Biochemist: A lone tyrosine stands among the mostly helical residues of this site, on a DUF2267 domain-containing protein from Halobacteriales.

The target sequence is: MTDNDSRDRGILTPADRAFLRGDATHESDQSAYDARYRIRKRLRDAVLDLALLFERMEPRDRDRVFADEALDEPLVDALAFFYLGVGAGDRSRKATFLEAIYRAERRRADGECHVSATFEVERTAAAVDDALAKIAEGAYQELSEEELRAFAHYCGERGDVLDDLR

The starting design, an 82-residue minibinder, is: SNLSREEIQERLRQLEEMMRRIEEEAEAAGGTKFPPEAQREWFLQAFELMGILEEQGSAEAKAGEREALAIMKEFRDKIAKQ

Computed backbone of the complex, before any changes:
């Protein structure tokens, strides 16, 4: 089991992790405030350290760390976390991530090519009712990815949904 | 109920095997469309797995969820190509 609970200190201490999981006992309002303050400070310092790693870490060492398959899902979560956080500072999330991609690809190309990147985010309402209607009609080929995800989430929240469909 | 990594992988393997069997039976029947009852049961099992993994939320469950979604999209696209 690759559970993060067994880890030594990283950016967060074991106490920080316990607080975030809700495992702390005898917590007061002041104690919670202090824990959140420390975590914010550590996060700020960690972002600054990551920028230093970007600039100075040997590519060989970086690649060895990231080759660990145990990091596959945590990396997705970490990028999602930064994506959410970028918007707090009057910054465009899209522009920031595109600039990050640009900088990284220039480094990979060692300046040998022009780099251009883009991505799009569409937010559409994925209605559980729309998914249910398509399922009832046997029109599975019409289910969008958003509908697949929304209905799966609905099934997880409501344990009786699938029984009712059977 | 929480699934182990091994149990998640077995459930994913079962979904892929079921999909393969549905494809083989349709081919043996002359390239007919996938039977509606088989499609329904397949997706209900896939949604059941996805719901369990959504609730579990562990790293293994998130990885399994991503794999299950990819398989669901694959079967959806195969149905669409008929």
């Amino acid at each position: 089991m690759t559970d993060n609970d067994s880890r030594d200190r990283g950016i967060l201490t074991p106490a920080d992790r316990a607080f975030l999981r809700g495992d702390a006992t005898h917590e007061s309002d002041q104690s919670a405030y202090d824990a959140r303050y420390r975590i914010r400070k550590r996060l700020r310092d960690a972002v600054l350290d990551l920028a230093l790693l970007f600039e100075r870490m040997e590519p060989r060492d970086r690649d060895r760390v990231f080759a660990d398959e145990a990091l596959d899902e945590p990396l997705v979560d970490a990028l999602a976390f930064f994506y959410l956080g970028v918007g707090a500072g009057d910054r465009s999330r899209k522009a920031t991530f595109l600039e990050a991609i640009y900088r990284a690809e220039r480094r990979r190309a060692d300046g040998e090519c022009h780099v251009s990147a883009t991505f799009e985010v569409e937010r559409t309402a994925a209605a559980v009712d729309d998914a249910l209607a398509k399922i009832a009609e046997g029109a599975y080929q019409e289910l969008s990815e958003e509908e697949l995800r929304a209905f799966a989430h609905y099934c997880g929240e409501r344990g009786d949904v699938l029984d009712d469909l059977r | 109920s929480n699934l182990s990594r091994e149990e998640i992988q077995e459930r994913l393997r079962q979904l892929e095997e079921m999909m393969r069997r549905i494809e083989e039976e349709a081919e043996a029947a002359g390239g007919t469309k996938f039977p509606p009852e088989a499609q329904r049961e397949w997706f209900l099992q896939a949604f059941e797995l996805m719901g369990i993994l959504e609730e579990q939320g562990s790293a293994e469950a998130k990885a399994g969820e991503r794999e299950a979604l990819a398989i669901m999209k694959e079967f959806r696209d195969k149905i669409a190509k008929q």

How do they meet?

Structural biologist: Every structure and binding effect here is computed by a predictive model, and none is measured. The binder uses its second and third helices. They cover that tyrosine, the target's Y140, and a hydrophobic patch made of I135, L148, F151, A152, L162 and L165, with polar target residues around the edges.

Biochemist: Binder L69, on helix 3, lies against the target's E145, L148 and R149. What's the verdict on L69W?

Structural biologist: Unfavourable, with much weaker predicted binding. Tryptophan touches the same target residues, but binder M72 loses contact with target L148. The large ring probably crowds a space that suits leucine, so L69 stays.

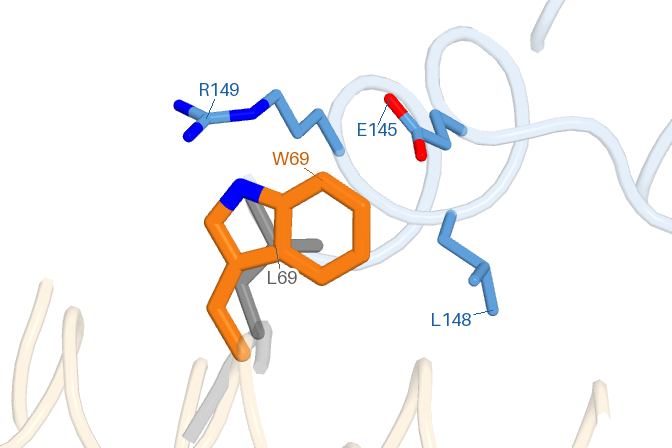
L69W beside target E145, L148 and R149, with the old side chain gray, the new one orange and target residues blue. Only one of the repeated predictions is pictured each time, with dashes for its possible hydrogen bonds; the text follows the consensus of the predictions, so the two can differ.

Biochemist: Binder L44, on helix 2, touches target L165 and R166. True or false: compared with the starting design, L44F changes binding very little.

Structural biologist: False; predicted binding improves. Phenylalanine keeps those partners and also reaches target I135 and L162, while binder E48 gives up L162. The ring seems to cover the hydrophobic patch more fully. This mutant becomes the best design so far.

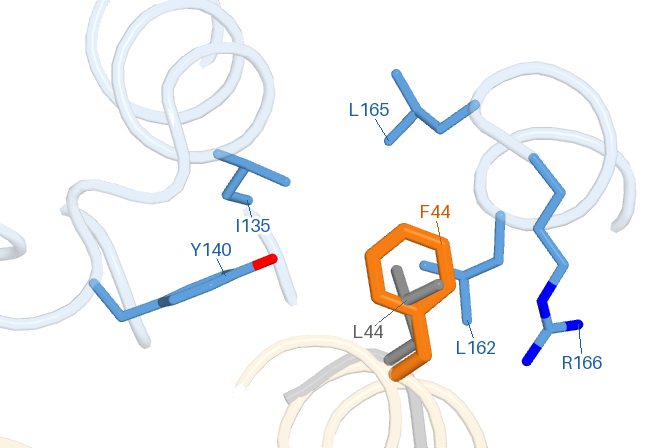
L44F with target I135, Y140, L162, L165 and R166.

Biochemist: Binder M50 rests on target A152, and binder I79 on target Q141. True or false: M50K+I79G strengthens binding.

Structural biologist: False; modelled binding gets far weaker, and the binder has no reliable placement. Lysine brings a charge to a nonpolar contact, while glycine removes a side chain and tends to loosen helices. Either could be responsible, and neither is kept.

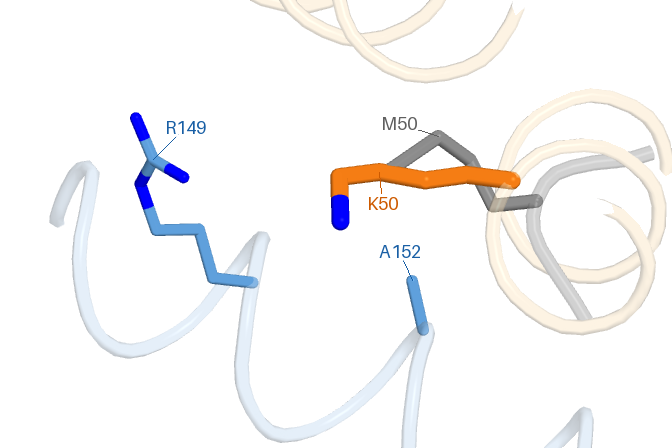
M50K with target R149 and A152.

Biochemist: Binder R76, on helix 3, leans on target Q141 and hydrogen-bonds to the backbone of target L143. Rate R76F: helps, hurts, or neutral?

Structural biologist: It hurts badly in the prediction. The ring touches target Y140, Q141 and L148 but cannot make the hydrogen bond. Binder F47 also loses target A152, and binder K73 no longer packs against target E145. Arginine probably anchors this end of the helix, and it stays.

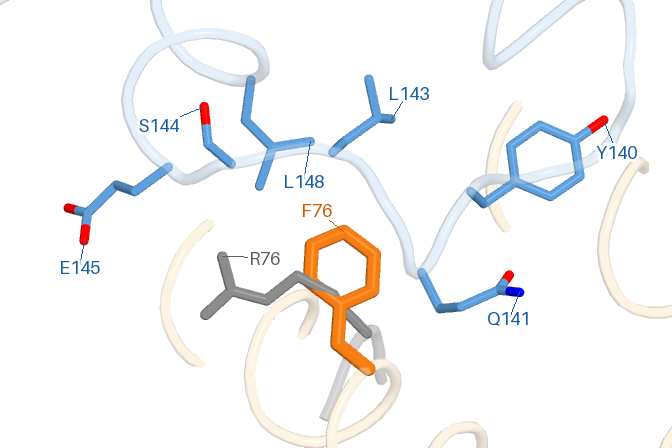
R76F with target Y140, Q141, L143, E145 and L148.

Biochemist: Binder K73 lies along target E145 and forms a salt bridge with it. What's the verdict on K73M?

Structural biologist: Neutral; predicted binding is about the same. Methionine preserves the packing without the charge, suggesting that the salt bridge adds little. The best design so far remains the L44F mutant.

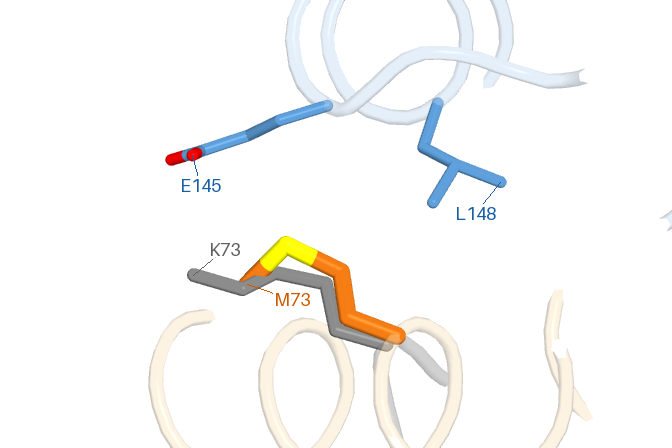
K73M with target E145 and L148.

Biochemist: On helix 3, binder A63 touches target E73, and binder M72 touches target L148. True or false: A63Y+M72V changes binding very little.

Structural biologist: True, as modelled. The tyrosine finds no lasting partner and the valine still reaches L148, though binder F47 loses target A152. Both positions appear to have some latitude, but neither edit is carried forward.

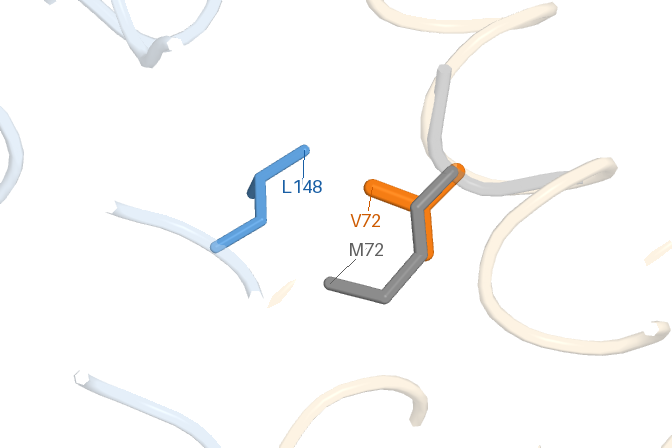
M72V with target L148.

Biochemist: Binder E54, on helix 2, packs against target H153 and hydrogen-bonds to it. Binder R76 has its hold on target Q141 and L143. True or false: E54D+R76F strengthens binding.

Structural biologist: False; computed binding falls sharply. Aspartate keeps both interactions with H153. Phenylalanine touches target Q141 and L148 without the backbone bond, and binder F47 and A63 lose target A152 and E73, respectively. R76F alone is about as damaging, so it probably suffices to explain this. The pair is dropped.

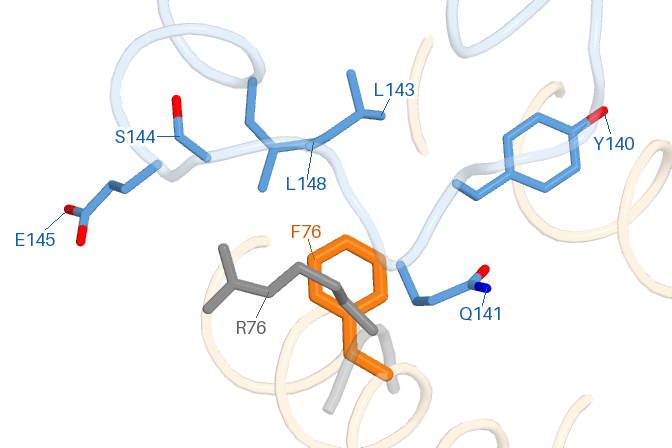
R76F with target Y140, Q141, L143, E145 and L148.

Biochemist: Binder K62, on helix 3, forms a salt bridge with target D77. Rate K62E: helps, hurts, or neutral?

Structural biologist: Neutral, by the prediction. Glutamate makes no persistent contact, and binder A63 and R66 both let go of target E73. That acidic area seems to contribute little. The edit isn't kept.

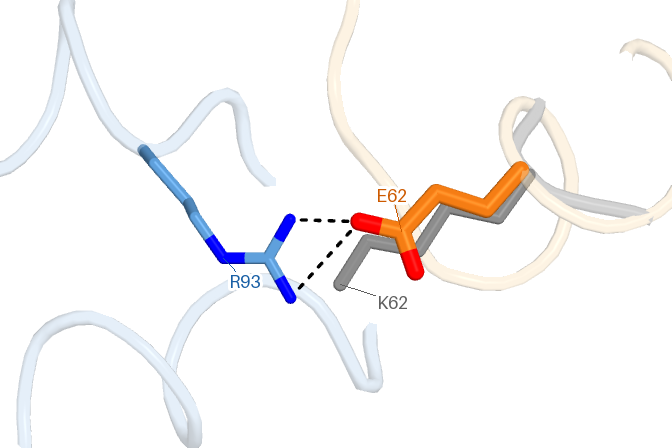
K62E with target R93, the old binder laid onto the new pose.

Biochemist: Binder F44 covers target I135, L162, L165 and R166, and binder E54 bonds to target H153. What's the verdict on F44A+E54N?

Structural biologist: Unfavourable, with weaker predicted binding. Asparagine keeps the H153 interactions, but alanine reaches only R166. Binder R40 loses its bond to the backbone of target L165, and binder F47 loses L162. Binder E48 picks up L162 and a salt bridge to R166, apparently too little compensation. I suspect the missing ring, although the edits aren't separated. Both are discarded.

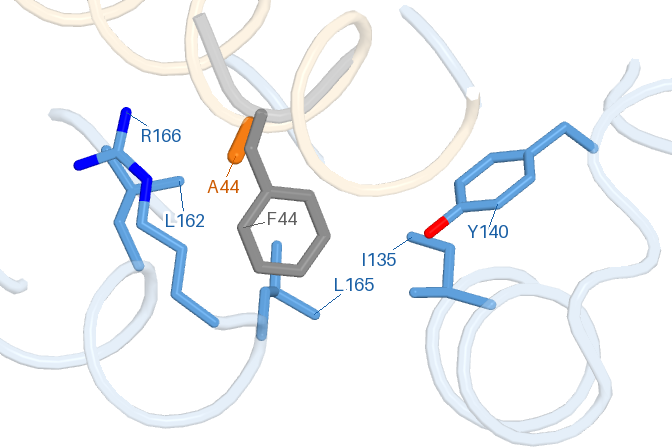
F44A with target I135, Y140, L162, L165 and R166.

Biochemist: Binder Q39 and F43, on helix 2, both lie against target Y140. True or false: Q39M+F43I changes binding very little.

Structural biologist: False; predicted binding deteriorates severely, and no convincing arrangement emerges. The tyrosine may need a flat aromatic partner or a polar neighbour, but this pair can't tell us which. Q39 and F43 stay.

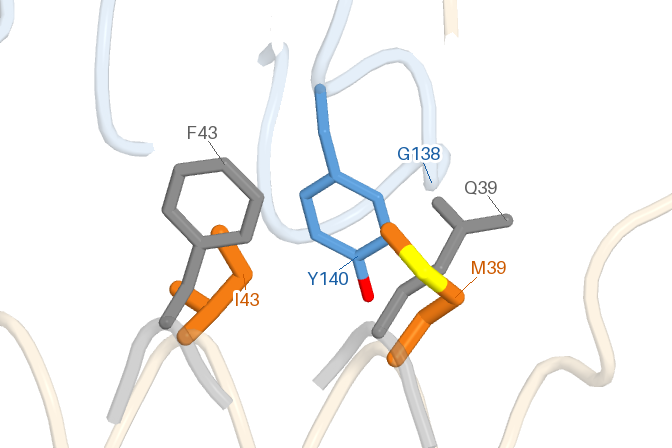
Q39M+F43I with target G138 and Y140.

Biochemist: Back to binder M50, on target A152, and binder E54, bonded to target H153. True or false: M50T+E54A strengthens binding.

Structural biologist: True, modelled binding improves. Both smaller residues keep their partners, though the hydrogen bond goes. Binder E55 now touches target G156 and E157, while binder L69 loses target E145. Shorter side chains may let helix 2 settle closer, but neither edit can be credited alone. The best design so far is now L44F+M50T+E54A.

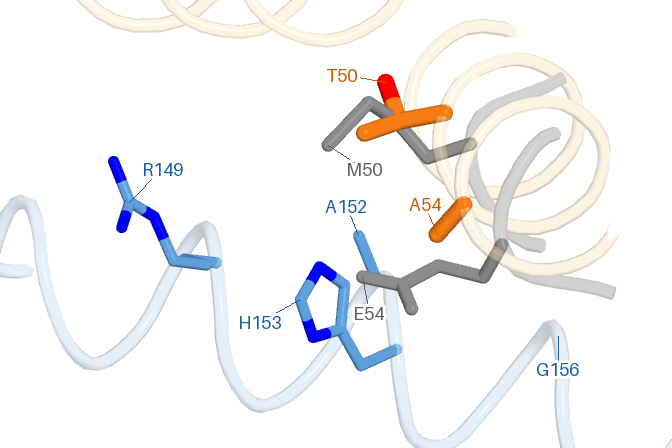
M50T+E54A with target R149, A152, H153 and G156.

Biochemist: Binder R40, on helix 2, hydrogen-bonds to the backbone of target L165. Rate R40Q: helps, hurts, or neutral?

Structural biologist: It's predicted to be neutral. Glutamine loses the bond and only grazes target Y140, so this backbone bond looks dispensable. With nothing gained, R40 stays.

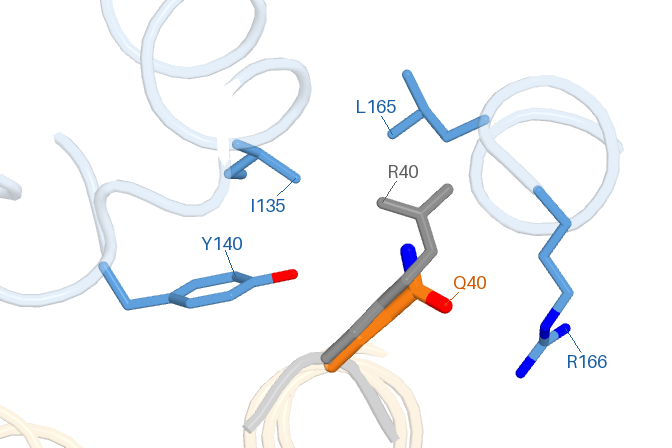
R40Q with target I135, Y140, L165 and R166.

Biochemist: Binder E55 sits against target G156 and E157, close to the latter's negative charge. What's the verdict on E55Q?

Structural biologist: Neutral, with computed binding essentially unchanged. Glutamine keeps both contacts and removes the like-charge pairing. Perhaps water already screens that repulsion. E55 is retained.

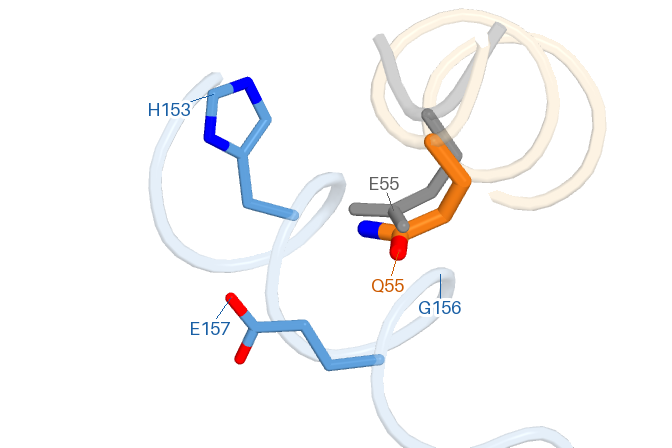
E55Q with target H153, G156 and E157.

Biochemist: Binder F43 meets target Y140, and binder F47 sits among target I135, L148, F151, A152 and L162. True or false: F43D+F47R changes binding very little.

Structural biologist: False; predicted binding is far weaker, with no dependable docking position. Burying charges against nonpolar side chains strips them of water and offers little in return. That is the likely cause, though the blame can't be divided. Both phenylalanines stay.

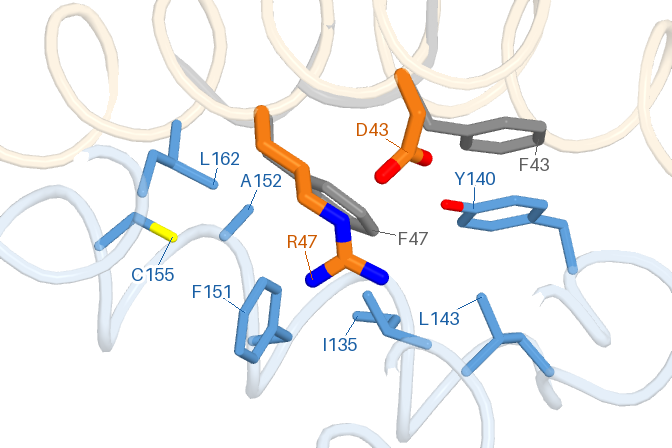
F43D+F47R laid onto the earlier design's pose, with target I135, Y140, F151, A152 and L162.

Biochemist: Binder R40 bonds to the backbone of target L165, and binder A54 touches target H153. True or false: R40I+A54V strengthens binding.

Structural biologist: False; it gets much weaker in the model. Isoleucine packs against target Y140 and valine still touches H153, but binder E55 loses target G156 and E157. Since R40Q is tolerated, the lost bond alone is an unlikely explanation. Either branched side chain might shift helix 2, and neither is adopted.

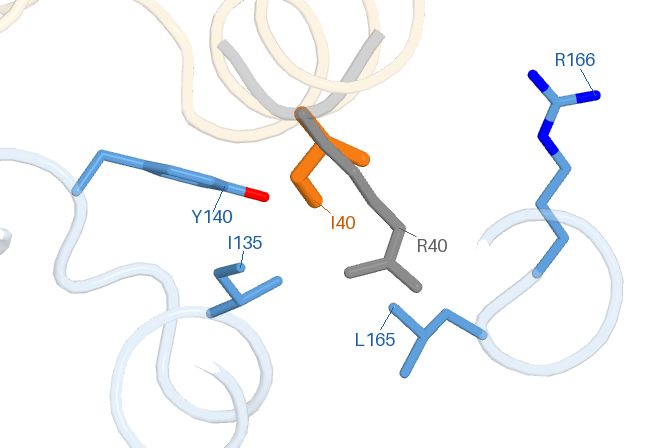
R40I with target I135, Y140, L165 and R166.

Biochemist: Binder K62 now touches target E73 and pairs with target D77, while binder K73 pairs with target E145. Rate K62Q+K73M: helps, hurts, or neutral?

Structural biologist: It helps predicted binding. Glutamine has no regular partner, methionine still lies on E145, and binder R66 loses its salt bridge to target E73. These contacts don't explain the gain. K73M alone is neutral in an earlier design, so it could come from K62Q, the combination or the changed background. Both edits join the best design so far.

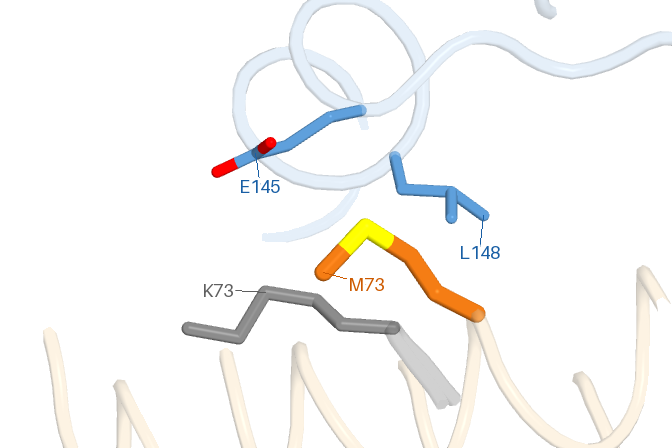
K73M with target E145 and L148.

Biochemist: Binder E41, on helix 2, forms a salt bridge with target R166. What's the verdict on E41Q?

Structural biologist: Neutral; the model shows no real change in binding. Glutamine has no stable contact with the target, so this salt bridge also seems to be worth little. E41 stays.

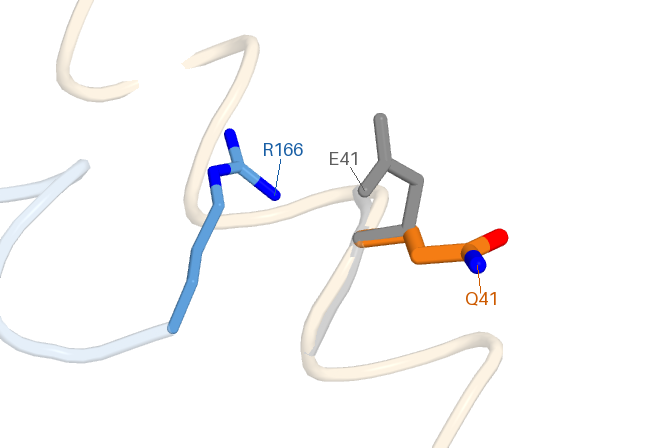
E41Q with target R166.

Biochemist: Binder R76 still holds target Q141 and the backbone of target L143. True or false: in this updated design, R76F changes binding very little.

Structural biologist: False; predicted binding deteriorates greatly, and the binder's position becomes uncertain. The gains elsewhere don't rescue it. Phenylalanine probably can't replace arginine's reach and hydrogen bond, so R76 remains.

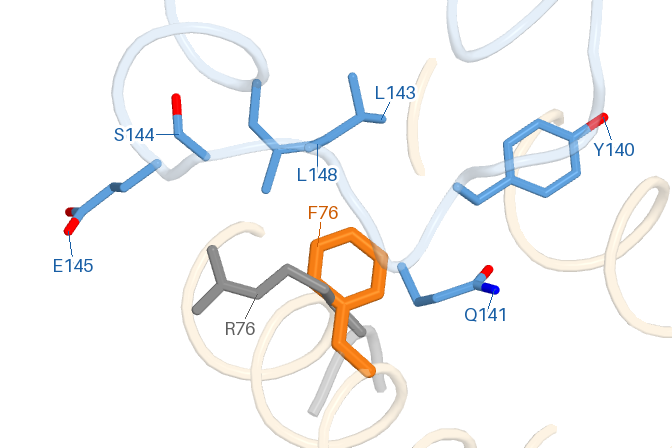
R76F with target Y140, Q141, L143, E145 and L148.

Biochemist: Which design comes out best overall?

Structural biologist: The one carrying L44F+M50T+E54A+K62Q+K73M, which is predicted to bind far better than the start. In its confidently modelled interface, binder F44 lies on target L162, L165 and R166, and binder E65 hydrogen-bonds to target H153.

Its sequence is: SNLSREEIQERLRQLEEMMRRIEEEAEAAGGTKFPPEAQREWFFQAFELTGILAEQGSAEAQAGEREALAIMMEFRDKIAKQ

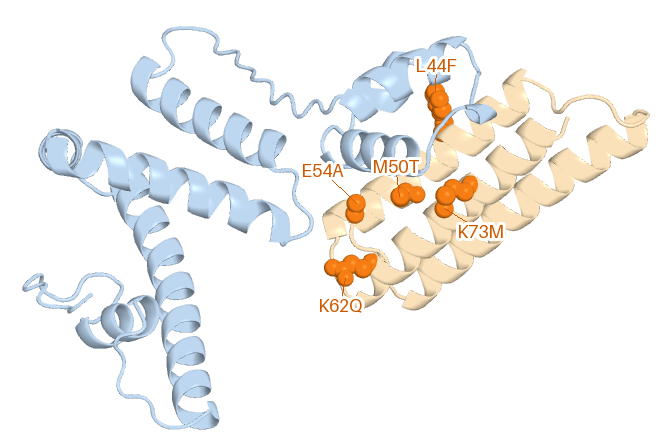
The whole final complex, target pale blue and binder pale orange, with side chains that differ from the start as orange spheres.

Biochemist: So what does this target want from a binder?

Structural biologist: The predictions favor an aromatic face on helix 2, with binder F44 and F47 on the hydrophobic patch and F43, beside Q39, against target Y140. The evidence is most direct for F44, since the others change only in pairs. Farther along, they favor the small pair T50 and A54 against target A152 and H153. On helix 3, they favor leucine at binder 69 against target L148, and arginine at 76 to reach the backbone of target L143.

Salt bridges from binder 41, 62 and 73 look optional, and the uncharged pair Q62 and M73 is preferred. The predictions argue against tryptophan at 69, phenylalanine at 76 and charges in place of the aromatic core. On evidence from pairs alone, they also disfavor alanine at 44, M39 with I43, K50 with G79, and I40 with V54.